Editing a nanobody against a Paenibacillus response regulator

The starting design is a nanobody that sits across helices and adjoining loops of a DNA-binding NtrC family response regulator from Paenibacillus. All structures and binding changes here come from computation, and none has been checked by measurement.

The target, possibly a single domain of the protein: MNAKRTMLVIDDQHGIRMLMHKTFTEMGFNVLLAENGRKGITLFTEASPDIVLLDIKFPGGLDGIETLQELMTLNPRAKVIMMTSYEDHYEECMALGAVDYLEKPFDLEDLKERVERYSASGVQ

The starting nanobody: EVQLVESGGGVVQPGRSLRLSCAASGFTLSDYIMHWVRQAPGKGLEWIGNIRFDGSTFYNPSLKSLVTISRDDSTNTLYLQMNSLRAEDTAIYYCARFRGGRIVPFFSRSGYYWGKGTLVTVSS

Predicted complex (target, then binder):
Amino acid sequence: MNAKRTMLVIDDQHGIRMLMHKTFTEMGFNVLLAENGRKGITLFTEASPDIVLLDIKFPGGLDGIETLQELMTLNPRAKVIMMTSYEDHYEECMALGAVDYLEKPFDLEDLKERVERYSASGVQ
Amino acid sequence: EVQLVESGGGVVQPGRSLRLSCAASGFTLSDYIMHWVRQAPGKGLEWIGNIRFDGSTFYNPSLKSLVTISRDDSTNTLYLQMNSLRAEDTAIYYCARFRGGRIVPFFSRSGYYWGKGTLVTVSS
Repeated sequence: MNAKRTMLVIDDQHGIRMLMHKTFTEMGFNVLLAENGRKGITLFTEASPDIVLLDIKFPGGLDGIETLQELMTLNPRAKVIMMTSYEDHYEECMALGAVDYLEKPFDLEDLKERVERYSASGVQ
Repeated sequence: EVQLVESGGGVVQPGRSLRLSCAASGFTLSDYIMHWVRQAPGKGLEWIGNIRFDGSTFYNPSLKSLVTISRDDSTNTLYLQMNSLRAEDTAIYYCARFRGGRIVPFFSRSGYYWGKGTLVTVSS
């Protein structure tokens, strides 16, 4: 069977996780959800997702910047879109290897376009 | 052995353009995210931008309109094109590659391979 693209959403906000799950399942993705960085890293290792949506701020534990560092260490080719309420982290996230950086609140249609761009980007 | 050698620095007048080169050996540039970084006199390291495996580029927002990063895979050479140079662009310019192991902030000397740098002086 044709393999579905896999998305991993790492965000502590239940509402964001549910919105992403609904949105991208409707677009044909297999969507995995993690409420924190540690669970996110576990799922990343197990599933090798085609794209990751990662929030910068988590309560306690490994934060989103640290999570990005770990994901890029595990797979330097990983496609990670950072999502955040903070604009001050752009340089750090992009230098660490993120492919995009979006501020909350974001336009959902814009996010869908970006996800298609990065998850459909093949090696030319 | 991994080596990075920057070249193309020198004294230039304000408003002029300059292209820097980074010759890489011991690895294939397109297998890594490559960075340009600079350090102005008396300042810390400033990230200029990077180029990814697929050739996409990301830049420090303050420099985005002034710089272009490119790569020639046939010569394993990384380039930084700088335009409309200003006195504040006077700095030592370095190319850098992640060293492997756990990813750390890119200002960490031990976490990256660095070139020796090339000095650009913008002076009337």

Residues are numbered sequentially along each chain, without an antibody numbering scheme. The binder gathers around the target's Tyr90 to Val99, where a helix runs out into a loop. In CDR2, Asn50 hydrogen-bonds to the backbone of target Met94, Arg52 bonds to the backbone there and in the loop, and Phe58 lies against target Met94 and Val99. The framework's Trp47, Asn60 and Pro61 meet the helix, while binder His35 and Phe106 cover target Ala95 and binder Ile33 rests on target Gly97.

To one side, target Arg77 forms a salt bridge with binder Asp31 and lies against binder Phe53. CDR3 reaches a neighboring helix through Ile103. Each step edits the best design so far, which I call the template.

The first step is p.Phe53Ile, replacing the ring that rests on target Arg77. Its effect on binding is evaluated, and the predicted call is unfavorable. The variant has no reliable placement, so its contacts cannot be read. A branched aliphatic group may be a poor substitute for a flat ring alongside arginine.

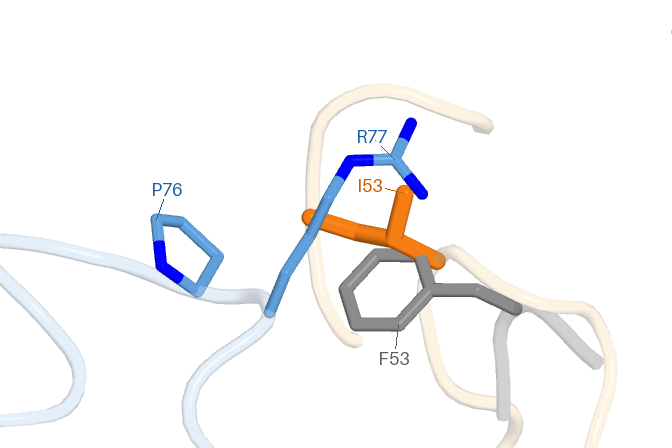
The p.Phe53Ile edit beside target Pro76 and Arg77, with the old side chain gray, the new one orange and target residues blue. In every panel, a dashed line is a polar contact in that particular model; the discussion ignores those that don't recur across predictions.

Next, p.Arg52Lys changes the residue that bonds to the backbone of target Met94, Gly97 and Ala98 and touches Val99. According to the structural model, it decreases binding. No trustworthy pose emerges. Lysine keeps the charge, so the likely loss is arginine's broad guanidinium group, which can donate hydrogen bonds to several carbonyls at once.

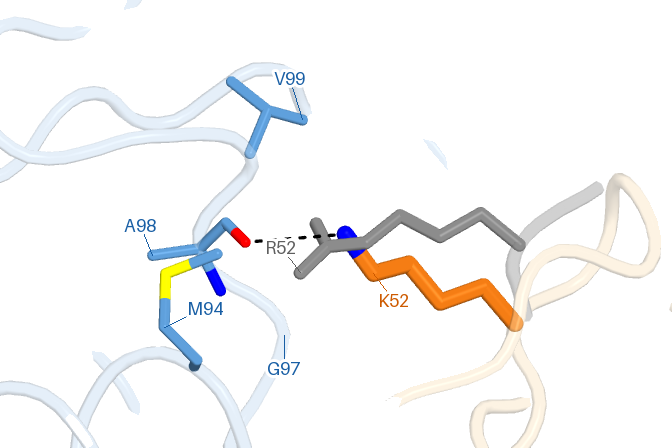
The p.Arg52Lys edit with target Met94, Gly97, Ala98 and Val99.

With p.Arg52Trp, the same backbone-binding arginine becomes a large aromatic. On a quick computational pass, this seems to hurt binding. The binder's position becomes uncertain, and I infer that bulk cannot stand in for arginine's array of donors.

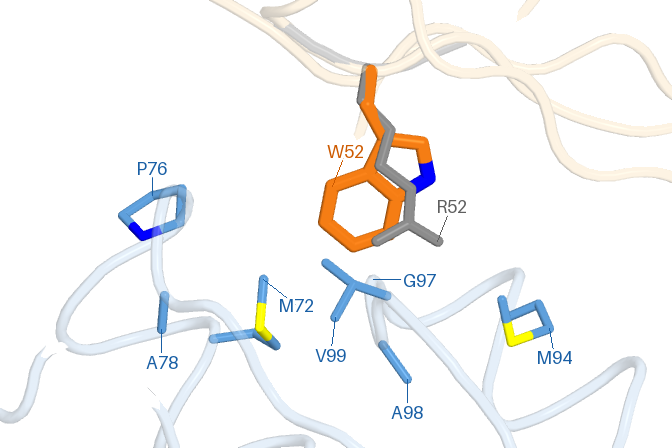
The p.Arg52Trp variant laid onto the earlier pose, near target residues including Met94, Gly97 and Ala98.

The edit p.Phe53Glu puts a carboxylate where the ring meets target Arg77. With it, the binder is predicted to grip the target worse. A salt bridge is plausible on paper, but no convincing complex forms. An exposed charge pair may not repay the loss of the ring's packing.

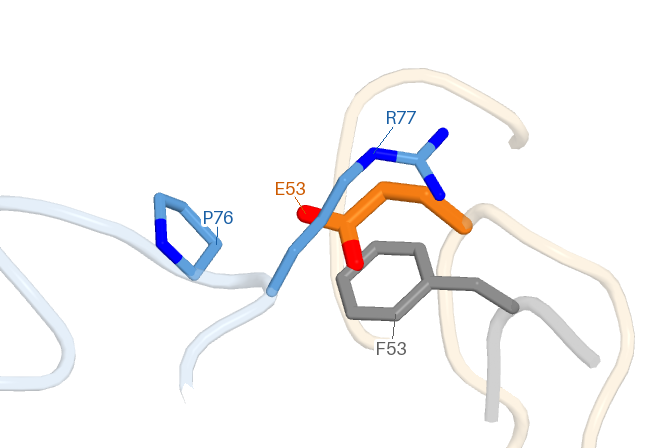
The p.Phe53Glu edit next to target Pro76 and Arg77.

Binder Tyr59, in CDR2, only grazes target Tyr90. The prediction for p.Tyr59Met: a worse binder. Its placement is unresolved, and so faint an original contact does not explain the result.

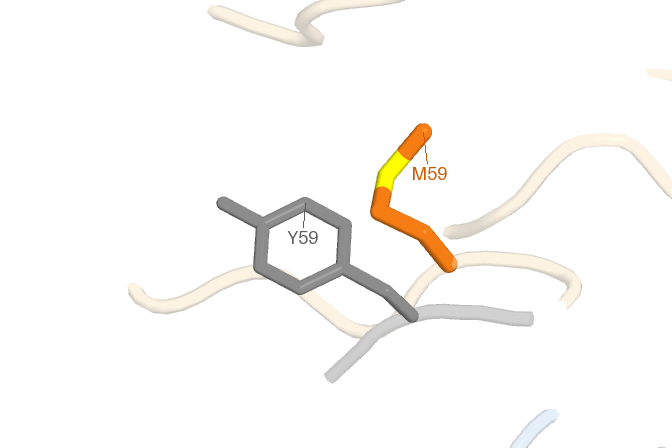
The p.Tyr59Met edit, with no target residue near enough to draw.

In CDR3, p.Ile103Ser alters a residue that leans on target Gln69, Met72 and Thr73, with a backbone hydrogen bond to Thr73. Following this edit, the binder is expected to bind less tightly. There is no dependable pose to inspect, but small, polar serine probably gives up useful nonpolar contact with this helix.

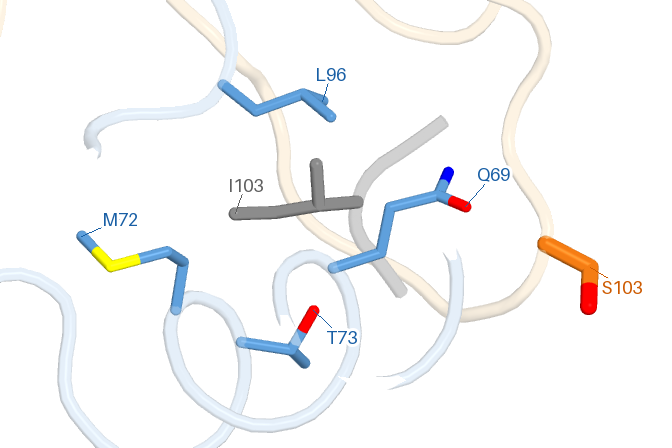
The p.Ile103Ser variant laid onto the earlier pose, with target Gln69, Met72, Thr73 and Leu96.

The edit p.Phe53Tyr adds a hydroxyl to the ring lying against target Arg77. The computed call on binding is unfavorable, and the starting design remains the template. The variant cannot be placed with confidence. Perhaps the hydroxyl is awkward to accommodate, though there are no contacts to show it.

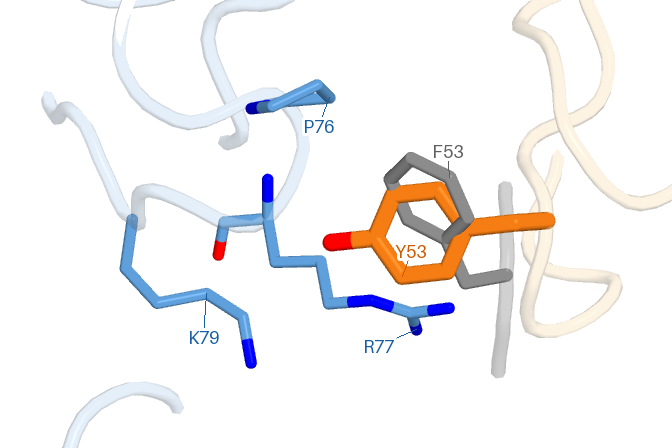
The p.Phe53Tyr edit with target Pro76, Arg77 and Lys79.

In CDR1, p.Ile33Met changes the side chain resting on target Gly97. According to the model, it increases binding, and it enters the template. Met33 keeps that contact and here also reaches target Leu96. Glycine leaves the target backbone accessible, and a longer, flexible, unbranched side chain probably settles onto it more easily.

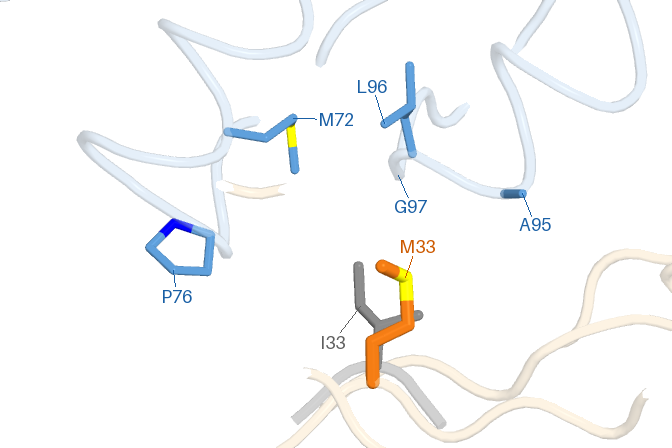
The p.Ile33Met edit among target Met72, Pro76, Ala95, Leu96 and Gly97.

Then p.Phe106Leu replaces the CDR3 ring that touches target Ala95. At a quick reading of the prediction, it seems to help binding, and it is carried forward with Met33. Leu106 contacts target Glu92, Ala95 and Leu96. The smaller residue thus meets more of the helix, suggesting that it nestles between turns where a rigid ring cannot.

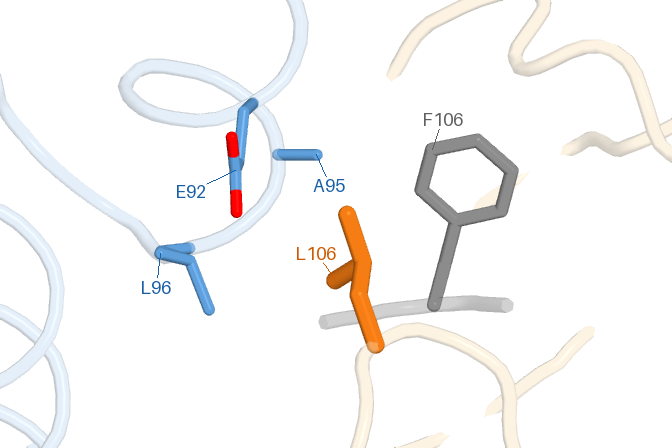
The p.Phe106Leu edit by target Glu92, Ala95 and Leu96, with the old binder laid onto the new pose.

The next step is p.Phe53Tyr + p.Gly100Ile. In this template Phe53 touches target Pro76 and Arg77, while Gly100 has no lasting contact. With the pair, the modelled binder grips worse. Tyr53 stays against target Arg77 and hydrogen-bonds to its backbone, but leaves Pro76; Ile100 finds no steady partner. The cost could lie in the lost proline contact or in restricting CDR3 by removing a glycine.

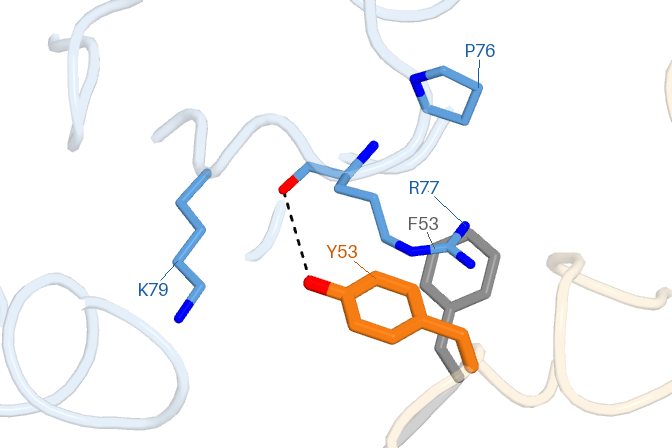
The p.Phe53Tyr edit of this pair, near target Pro76, Arg77 and Lys79.

Binder Asn50 hydrogen-bonds to the backbone of target Met94. The forecast for p.Asn50Met: a much worse binder. Met50 merely brushes that residue, and binder Arg52 loses its bonds to the target backbone at Met94 and Ala98, along with its packing against Gly97. The short amide apparently both supplies a bond and leaves the arginine room to seat itself.

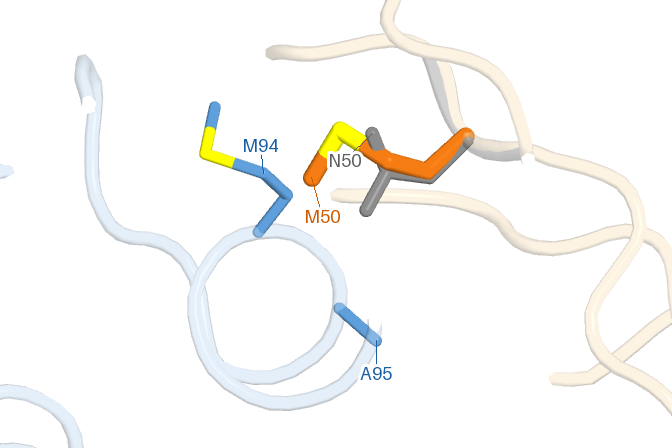
The p.Asn50Met edit beside target Met94 and Ala95.

The pair p.His35Tyr + p.Phe53Val changes the histidine over target Ala95 and the ring over Pro76 and Arg77. Following these edits, binding is predicted to be far less tight. Tyr35 adds a bond to the backbone of target Ala95, while Val53 retains only Arg77. Binder Arg52 picks up the backbone of target Ala78 but loses the same contacts as in the previous step. Either edit might displace it, and the new bonds do not appear to compensate.

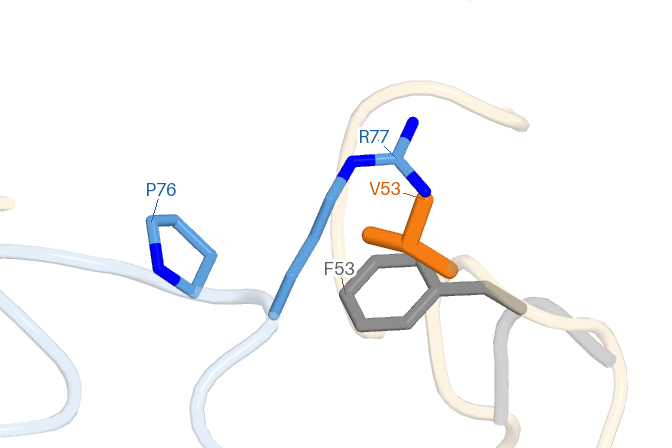
The p.Phe53Val edit with target Pro76 and Arg77.

In p.Arg52Val + p.Ile103Ala, both side chains shrink: the arginine bonded to the target backbone at Met94, Gly97 and Ala98, and the isoleucine now against target Gln69 and Glu70. The predicted call on binding is strongly unfavorable. No credible pose remains. The effects cannot be separated, though the result agrees with the earlier single edits at both positions.

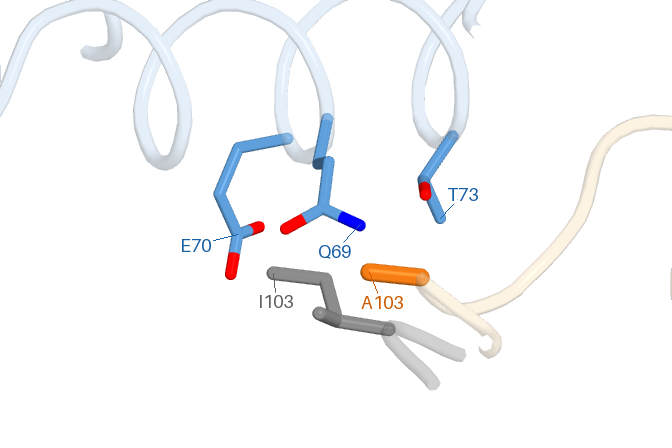
The p.Ile103Ala edit facing target Gln69, Glu70 and Thr73.

The step p.Arg99Ile + p.Ile103Val changes a CDR3 arginine with no persistent target contact and the isoleucine on target Gln69 and Glu70. The model has this pair increasing binding, and both edits join the template. Val103 keeps those neighbors and adds target Thr73, while binder Ile99 makes no steady contact either. Valine may fit the helix more neatly, or Ile99 may help shape the loop; neither can take the credit alone.

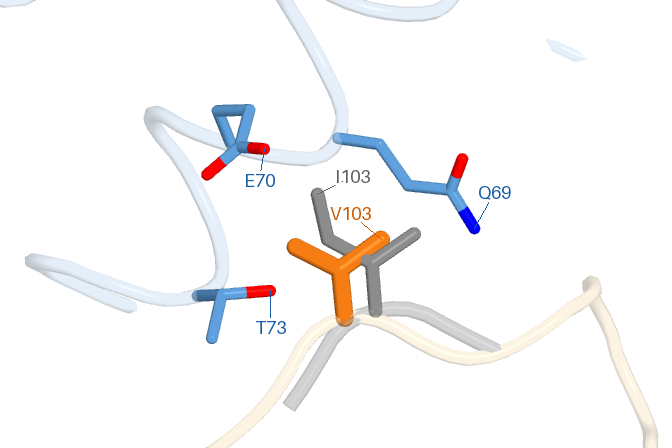
The p.Ile103Val edit against target Gln69, Glu70 and Thr73.

Next comes p.Phe53Tyr + p.Pro105Thr, at the ring on target Pro76 and Arg77 and a proline that skims target Gln69. A quick look at the prediction suggests that it hurts binding badly. Tyr53 again loses Pro76, and Thr105 has no stable contact. Binder Val103 leaves target Glu70 and gains a backbone bond to Gln69, binder Arg102 forms a salt bridge with Glu70, and binder Met33 regains target Leu96. Despite these gains, removing proline may loosen CDR3, compounding a tyrosine already disfavored alone.

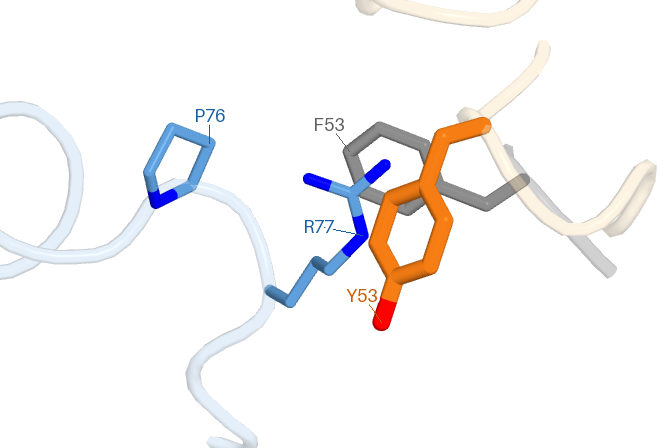
The p.Phe53Tyr edit alongside target Pro76 and Arg77.

The reversion p.Met33Ile restores the original residue where methionine now rests on target Gly97 alone. With it, the binder is expected to grip worse. Ile33 makes only glancing contact with target Met72, Pro76 and Gly97, although binder Asp31 recovers its salt bridge to target Arg77. Close packing here seems to be worth more than that charge pair.

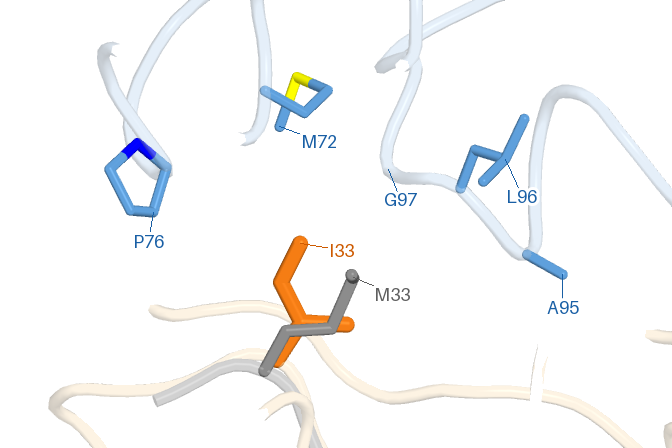
The p.Met33Ile edit among target Met72, Pro76, Ala95, Leu96 and Gly97.

The edit p.Met33Val puts a shorter, branched side chain in place of the same methionine on target Gly97. The computed verdict: a much worse binder. It has no well-defined placement. The order of methionine, then isoleucine, then valine fits a need for reach at this position.

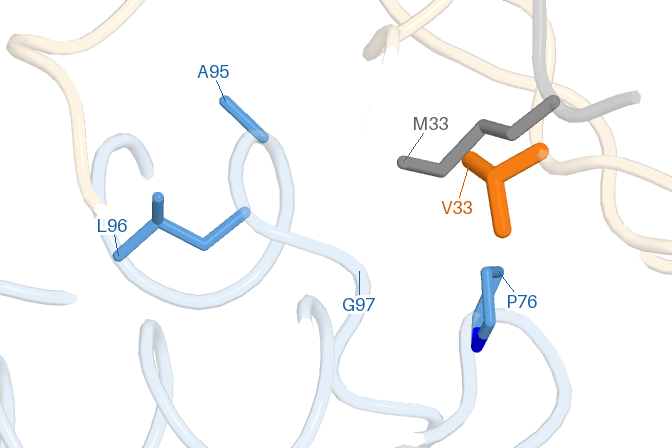
The p.Met33Val edit with target Pro76, Ala95, Leu96 and Gly97.

The best design overall carries p.Ile33Met + p.Arg99Ile + p.Ile103Val + p.Phe106Leu. It is predicted to bind far better than the start, with a confidently modelled interface.

Its sequence: EVQLVESGGGVVQPGRSLRLSCAASGFTLSDYMMHWVRQAPGKGLEWIGNIRFDGSTFYNPSLKSLVTISRDDSTNTLYLQMNSLRAEDTAIYYCARFIGGRVVPLFSRSGYYWGKGTLVTVSS

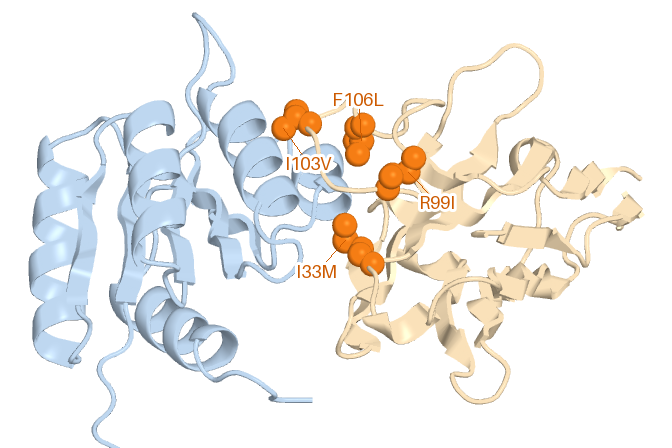
The whole final complex, with the target pale blue, the binder pale orange and side chains that differ from the start as orange spheres.

Against this target, the predictions favor a binder that satisfies the exposed backbone at Met94, Gly97 and Ala98, using arginine at binder position 52 and the short amide of Asn50 beside it. They favor phenylalanine at binder position 53, over target Pro76 and Arg77. Around these, binder His35, Trp47, Phe58, Asn60, Pro61 and Phe107 cover the target's stretch from Tyr90 to Val99, and binder Val104 makes a backbone bond to target Gln69, though none of these is tested alone.

Elsewhere the preference is for well-fitted aliphatic side chains: a long methionine at binder position 33 to reach target Gly97, leucine at 106 against target Glu92, Ala95 and Leu96, and a branched residue at 103 against target Gln69, Glu70 and Thr73, with valine favored in the company of binder Ile99. The predictions argue against replacing or displacing binder Arg52, swapping out Phe53, putting methionine at 50 or 59, shortening 33, or cutting 103 down to serine. They also counsel caution over new hydrogen bonds and salt bridges, since the variants that gain them while losing established contacts all fare worse.